Editing a minibinder against prolyl-tRNA synthetase

A valine in a surface loop gives this site a hydrophobic knob among many charged neighbours. It belongs to our target, a prolyl-tRNA synthetase from Actinomycetes. All structures and outcomes here are computed, and none has been confirmed by experiment.

Target sequence: MTDKRNDPERFAEGAAEDAAEPAHEARDEPTTPAIEAVRAAGIEHTVTRHGRVGSLAEAAAIRGIEPRDLIKTLVVRRTEDDHVFVLVPGDRTFSWAKVRALLGTNRISMPDAEAALAVTGYERGTITPFGSRTALPVIADSHLVGRRISIGGGAHGVGLTVAGDDVIRLFDATVADISDEETRPAP

Starting binder, 63 residues: MSEEELKKAEKDAQQNIKQTYDALKIAQKEKGPNSPESREANEKFLKAFEALQALGLKFKIEN

This is the structural model for those sequences.
Amino acid sequence: MTDKRNDPERFAEGAAEDAAEPAHEARDEPTTPAIEAVRAAGIEHTVTRHGRVGSLAEAAAIRGIEPRDLIKTLVVRRTEDDHVFVLVPGDRTFSWAKVRALLGTNRISMPDAEAALAVTGYERGTITPFGSRTALPVIADSHLVGRRISIGGGAHGVGLTVAGDDVIRLFDATVADISDEETRPAP
Amino acid sequence: MSEEELKKAEKDAQQNIKQTYDALKIAQKEKGPNSPESREANEKFLKAFEALQALGLKFKIEN
């Protein structure tokens, strides 16, 4: 019969830890194309890593930031071979109406995970403009201006902390008001 | 709106967006990006941005 108190040193080392690994700065851990791209760009950045999380709110909490500073990277298809990245703060939602108005077309959609992977080289939940397989135009929500943000780092549980203004400059992004306040609860 | 009124509005929006962006950068440098001063400056920038976009104008961050 195994007694949980057999090894108090085991309890001290890990008993209080959750299944998810806390956020930390990565220095010698596996790289991603996104990490290599931000390094090559020479902009100020921090790479953070944590275990998998079940929501954007959990990701923000484990990174020690507010949801508004955690940036979602969405892929939008205009035509069969014409995609754009849209960067949206975590406390807001992508606005179809505003993006259609910006792009001058009603015919936009979001590709499925397989199509997005083919275009970007990134799995769903890891997508980032940094190091994307295809250099896509970038639309940055106006809320990114002047903020220090966390954006995807090309792998689950990997974030890149950078200045929003640096992202906008680096990608020559179109800055636009393209999001709505997140409504909760929605039906 | 007359063409003269529209051009005036466009000039005013461009001037206002530049002024509010500059004020935002100053607040961030002097008080820190999460300070109450920076948050207030950010809100003013966002309002200026709404007006700029309503006129169909684009904002570019200076090099």

That valine is target Val145, and binder Tyr21, Phe45 and Phe59 gather around it from the first helix, second helix and tail loop. Each round is compared with the reference, the best design so far.

1. If the binder carried L24Y, R39H and F59L, would its binding get stronger? Result: No, predicted binding would weaken sharply. Binder Phe59 lies against target Val145 and Val175, and binder Arg39 pairs with target Glu66. Losing the ring and the salt bridge may both hurt, but the variant cannot be placed reliably.

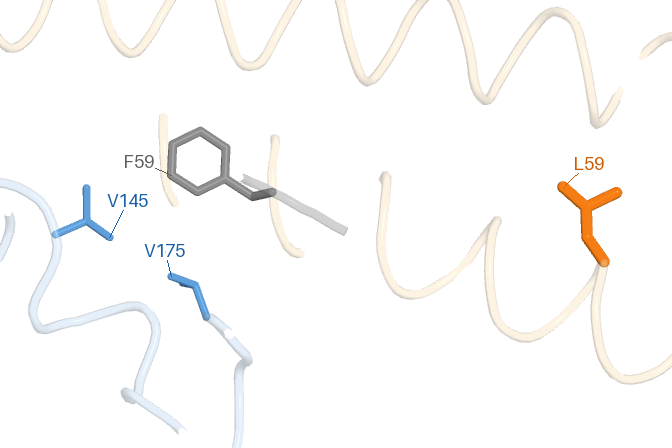
F59L overlaid on the reference pose, with the old side chain gray, the new one orange, and target Val145 and Val175 blue. Only one of the repeated predictions is pictured each time, with dashes for its possible hydrogen bonds; only those that persist from model to model count as bonds in the text.

2. After F49T, F59W and E62F, does binding go down? Result: Yes, predicted binding falls a long way. Binder Phe49 and Phe59 both touch target Val175. Threonine may cover too little and tryptophan may need too much room, though no dependable pose emerges to show it.

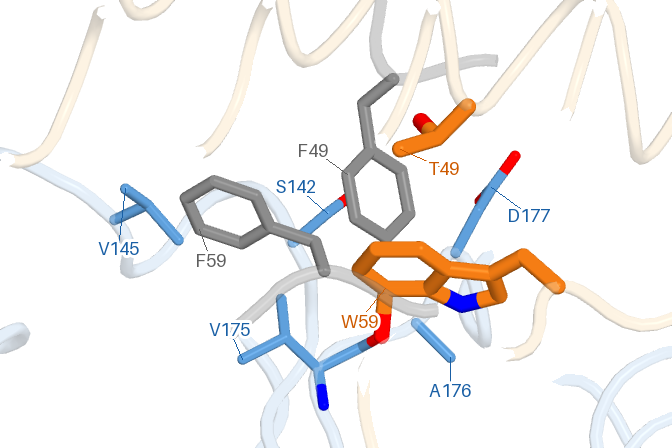
F49T and F59W with target Ser142, Val145, Val175, Ala176 and Asp177.

3. Is the combination of R39M, F49I and K60I harmful or helpful? Result: Neither, in the prediction. The binder docks differently, however: its residue 49 leaves target Ser142, Val175 and Ala176 for target Pro33 and Glu36, while its Met39 and Ile60 find no lasting partner. The tie therefore says little about isoleucine at the original site, and the reference stays.

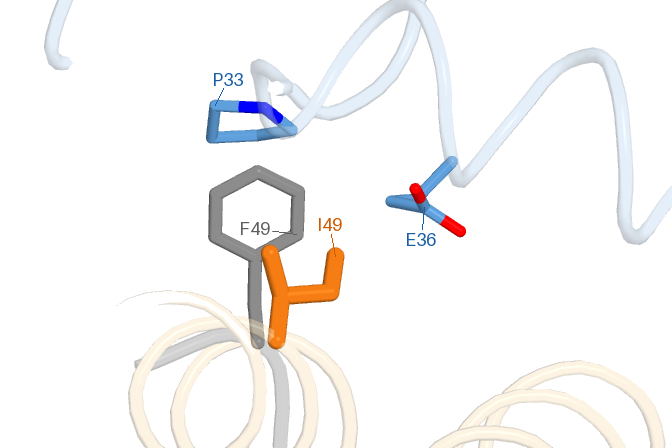
F49I with target Pro33 and Glu36, the old binder overlaid on the new pose.

4. Do Y21R and E62L leave affinity intact? Result: No, predicted affinity drops steeply. Binder Tyr21 rests on target Val145 and hydrogen-bonds to target Asp165. Arginine could suit the aspartate but probably replaces the ring poorly; the variant's placement is uncertain.

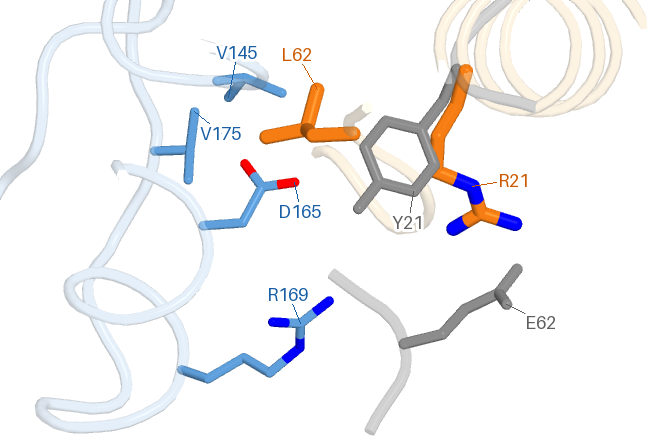
Y21R and E62L on the reference pose, with target Val145, Asp165, Arg169 and Val175.

5. Would passing over Q28I with Q53K mean missing a better binder? Result: No, modelled binding declines severely. Binder Gln28 and Gln53 hydrogen-bond to the target backbone at Gly146 and Asp177, respectively. Both amides are removed, which may be why no convincing pose remains.

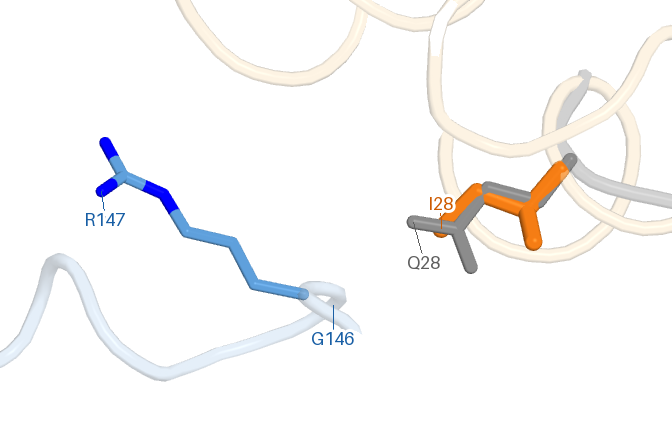
Q28I on the reference pose, with target Gly146 and Arg147.

6. True or false: N42L with Q53H makes a weaker binder. Result: True, it is predicted to be much weaker. Binder Asn42 only grazes target Val145 and Arg147. Leucine may sit poorly beside that arginine, and histidine may miss the backbone bond made by binder Gln53, but the new contacts are unresolved.

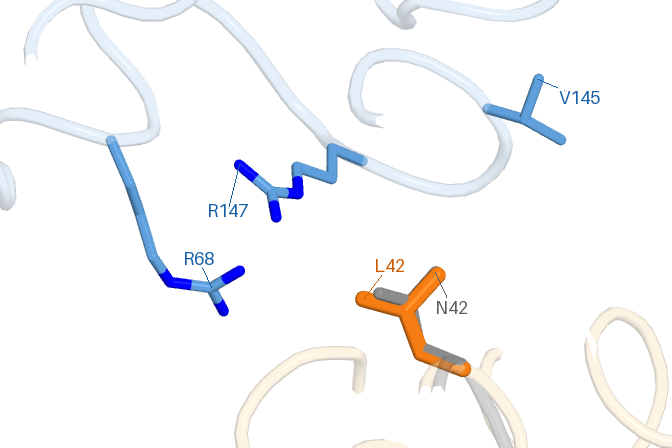
N42L on the reference pose, with target Arg68, Val145 and Arg147.

7. With N42F, F49Y and Q53K, would binding get stronger? Result: No, it is expected to weaken greatly. The binder gains bulk at 42, adds a hydroxyl to the ring facing target Val175, and again loses Gln53. With no trustworthy pose, any of these could be responsible.

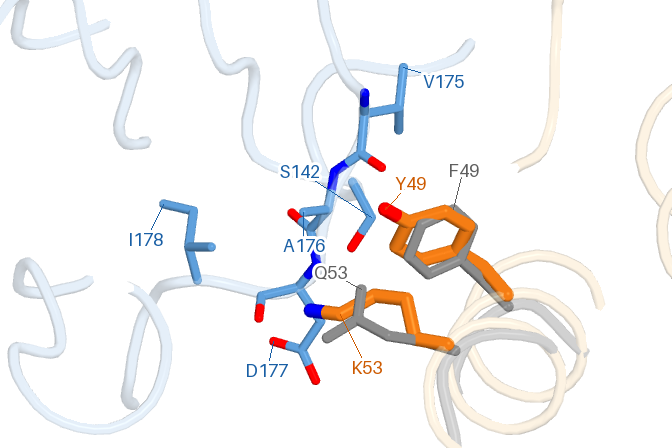
F49Y and Q53K on the reference pose, with target Ser142, Val175, Ala176 and Asp177.

8. After Q28N, R39K and E50L, does binding go down? Result: No, predicted binding rises substantially. Binder Glu50 sits near target Asp177, acid beside acid, and leucine replaces that likely repulsion with packing. Binder Asn28 keeps the bond to target Gly146, while binder Lys39 loses the bridge to target Glu66. Charge relief seems the likeliest cause, though it is not isolated. All three edits carry forward.

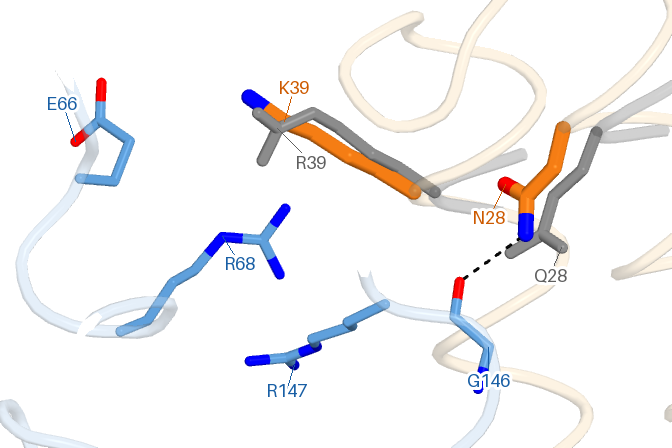
Q28N and R39K with target Glu66, Arg68, Gly146 and Arg147.

9. Are N34D, K39R and L50K harmful or helpful? Result: Helpful, according to the prediction. Binder Arg39 regains its salt bridge to target Glu66. Binder Lys50 only brushes target Asp177, but binder Gln53 now leans on it. These gains apparently outweigh placing binder Asp34 near the similarly charged target Asp69. This design becomes the reference.

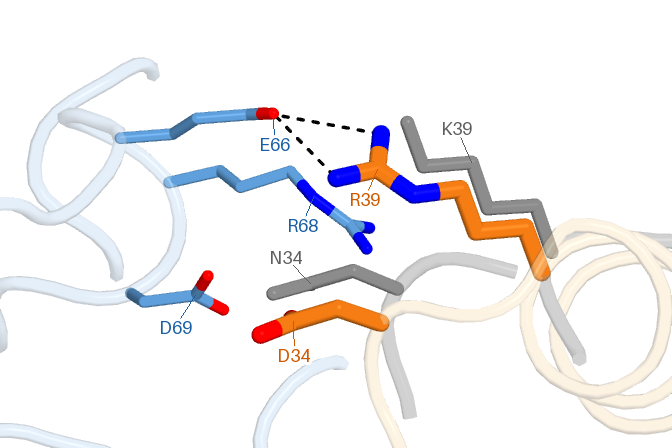
N34D and K39R with target Glu66, Arg68 and Asp69.

10. Do L24T and F45D leave affinity intact? Result: No, computed affinity plunges. Binder Leu24 and Phe45 both cover target Val145 in the reference. A small polar group and a carboxylate are probably poor company for a valine, and the variant finds no reliable position.

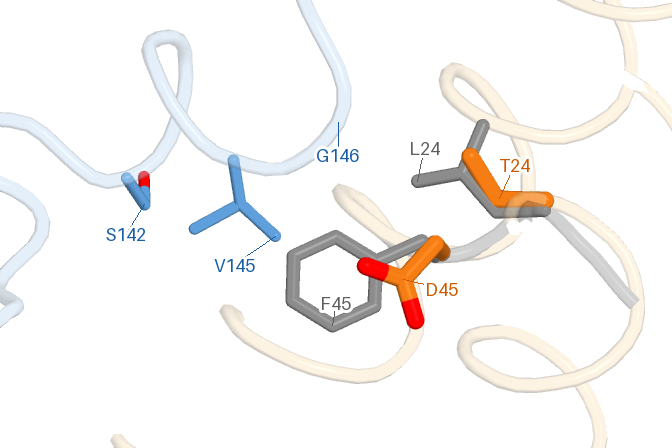
L24T and F45D on the reference pose, with target Ser142, Val145 and Gly146.

11. Would skipping L46I with K60A mean missing a better binder? Result: No, predicted binding declines sharply. Binder Leu46 fits against target Ser142 and His143, while binder Lys60 hardly reaches target Asp172. Isoleucine branches closer to the backbone and may spoil the fit, although no firm pose confirms this.

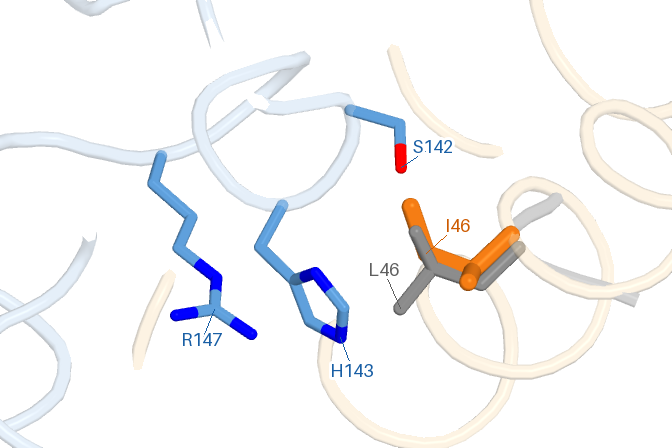
L46I on the reference pose, with target Ser142, His143 and Arg147.

12. True or false: L46N, F59M and I61R make a weaker binder. Result: True, far weaker in the model. Three hydrophobic contacts change together, including binder Ile61 against target Asp165 and Ile168. Lost packing is plausible, but the variant's docking is too uncertain to tell.

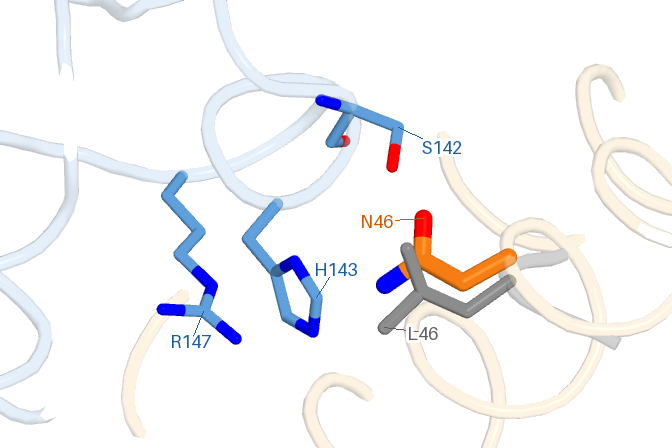
L46N on the reference pose, with target Ser142, His143 and Arg147.

13. If the binder carried L24H, N28Q and Q53K, would binding get stronger? Result: No, predicted binding would be much weaker. Binder His24 bonds to the backbone of target Ser142, and binder Lys53 pairs with target Asp172. But the pose shifts, losing the bridge to target Glu66 and bonds to the target backbone at Val145, Gly146 and Asp177. The new contacts apparently cannot compensate.

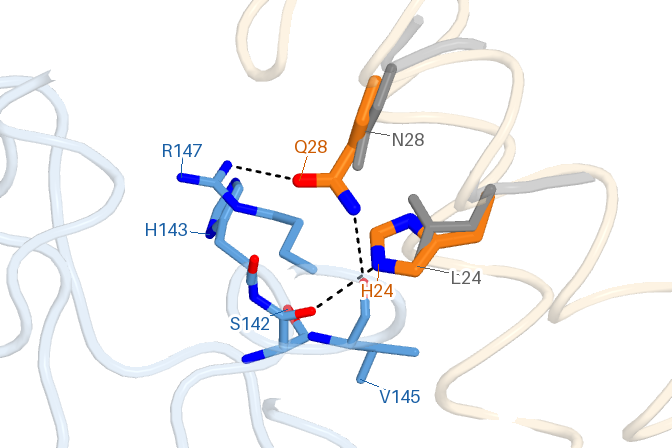
L24H and N28Q with target Ser142, His143, Val145 and Arg147, the old binder overlaid on the new pose.

14. After L24I, D34H and I61N, does binding go down? Result: Yes, modelled binding falls heavily. Binder His34 gains hydrogen bonds to target Arg68 and Asp69, yet binder Asn61 scarcely meets target Ile168, and binder residue 24 loses target Gly146. Thinner packing may outweigh the polar gains.

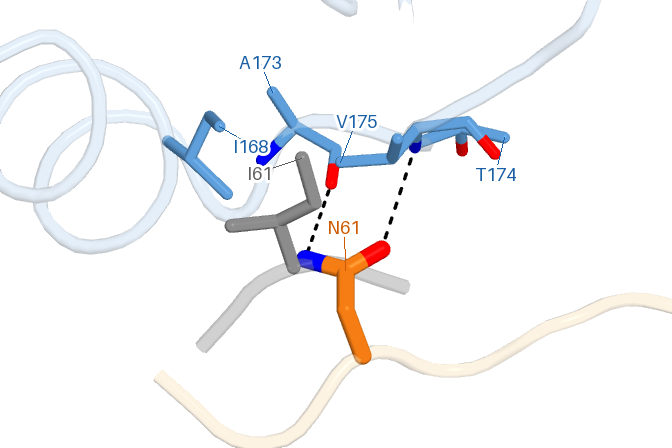
I61N with target Ile168, Ala173, Thr174 and Val175, the old binder overlaid on the new pose.

15. Are N28L, E62D and N63Q harmful or helpful? Result: Harmful, the prediction suggests. Binder Leu28 touches target Gly146, but its side chain cannot hydrogen-bond there. Binder Asp62 gains a salt bridge to target Arg169 as binder Arg39 loses its own, so the missing hydrogen bond may tip the balance.

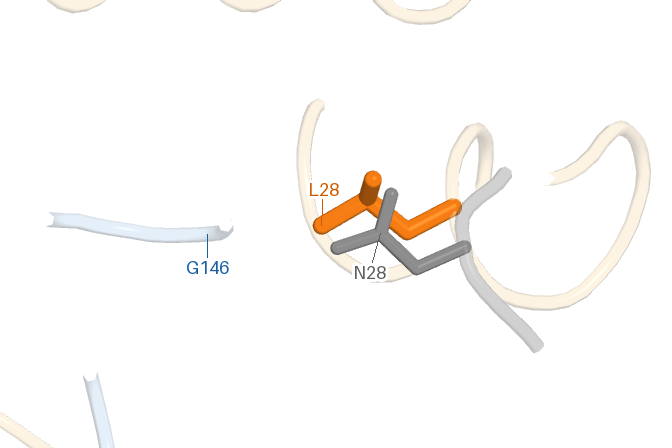
N28L with target Gly146.

16. Do D34K, F49Y and Q53F leave affinity intact? Result: No, predicted affinity drops dramatically. Lysine ought to suit target Asp69, but the other edits alter the binder's ring over target Val175 and remove its bond to the backbone of target Asp177. There is no credible pose to separate these effects.

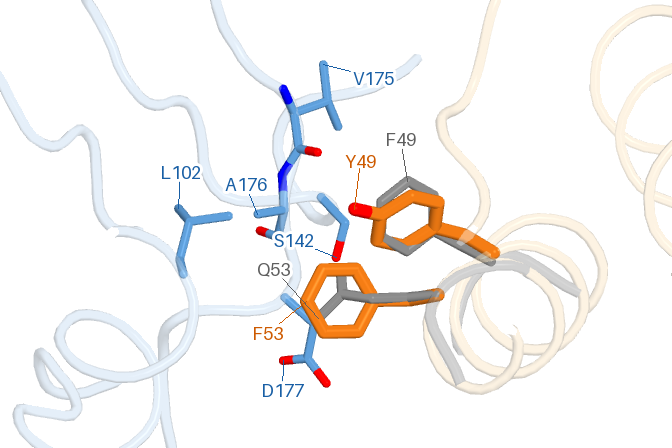
F49Y and Q53F on the reference pose, with target Ser142, Val175, Ala176 and Asp177.

17. Would leaving out N42Q with E62K mean missing a better binder? Result: Yes, it is predicted to bind better. Binder Asn42 bonds only to the backbone of target Val145. Glutamine, one carbon longer, keeps that bond and adds others to target Arg68, Arg147 and the backbone of target His143. Binder Lys62 makes a backbone hydrogen bond with target Arg169. The extra reach probably helps, though the edits come as a pair, and both carry forward.

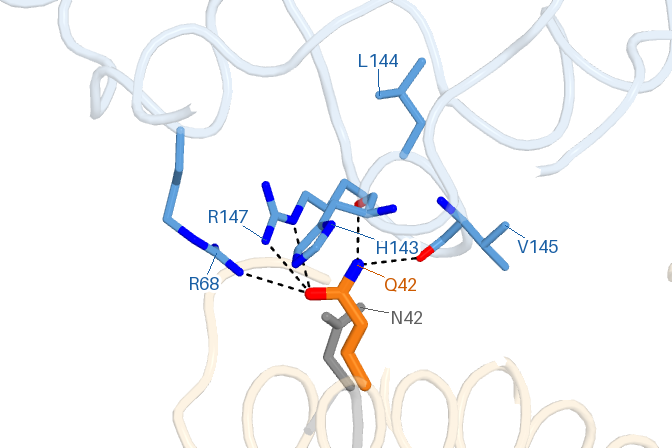
N42Q with target Arg68, His143, Leu144, Val145 and Arg147.

18. True or false: Q53A, K60R and I61Y make a weaker binder. Result: True, predicted binding weakens. Binder Tyr61 reaches target Val145 and bonds to target Asp165, but binder Phe59 loses that valine. The binder also gives up Gln53's hold on target Asp177 and Lys60's salt bridge to target Asp172, which seems a poor trade.

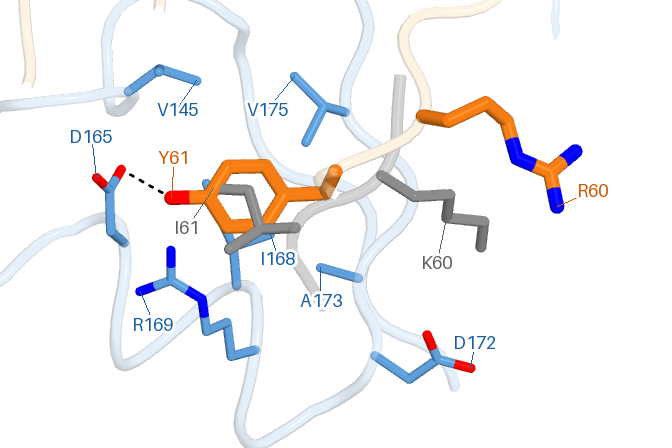
I61Y and K60R with target Val145, Asp165, Ile168, Arg169 and Asp172.

The best design overall comes from round 17. It differs from the start by Q28N, N34D, N42Q, E50K and E62K, and is predicted to bind far better, with a confidently modelled interface.

Final sequence: MSEEELKKAEKDAQQNIKQTYDALKIANKEKGPDSPESREAQEKFLKAFKALQALGLKFKIKN

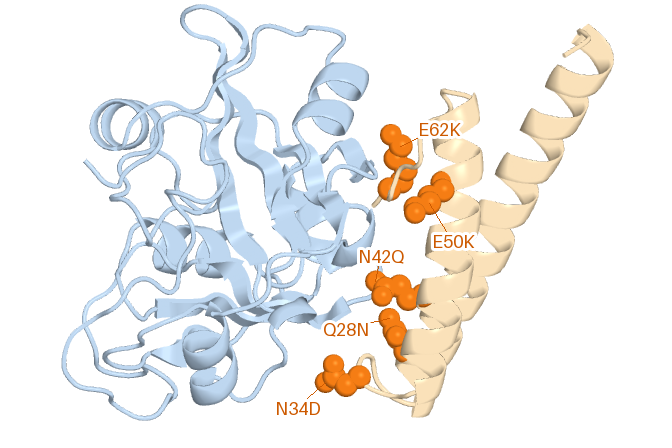
The final complex, with the target pale blue, the binder pale orange and side chains that differ from the start as orange spheres.

So what does this target want? The predictions favor hydrophobic cover for target Val145, supplied by binder Tyr21, Leu24, Phe45 and Phe59. Binder Leu46, Phe49 and Ile61 extend the packing to target His143, Val175 and Ile168, respectively.

Around that core, they favor amides that reach the target backbone: binder Asn28 to Gly146, binder Gln42 to His143 and Val145, and binder Gln53 to Asp177. The best design also pairs binder Arg39 and Lys60 with target Glu66 and Asp172.

Because the edits come in groups, each position's role remains an inference. Still, the predictions argue against an acid at binder position 50, polar or reshaped side chains in the core, and replacing binder Gln53. They also favor keeping existing packing and backbone bonds over trading them for a new salt bridge.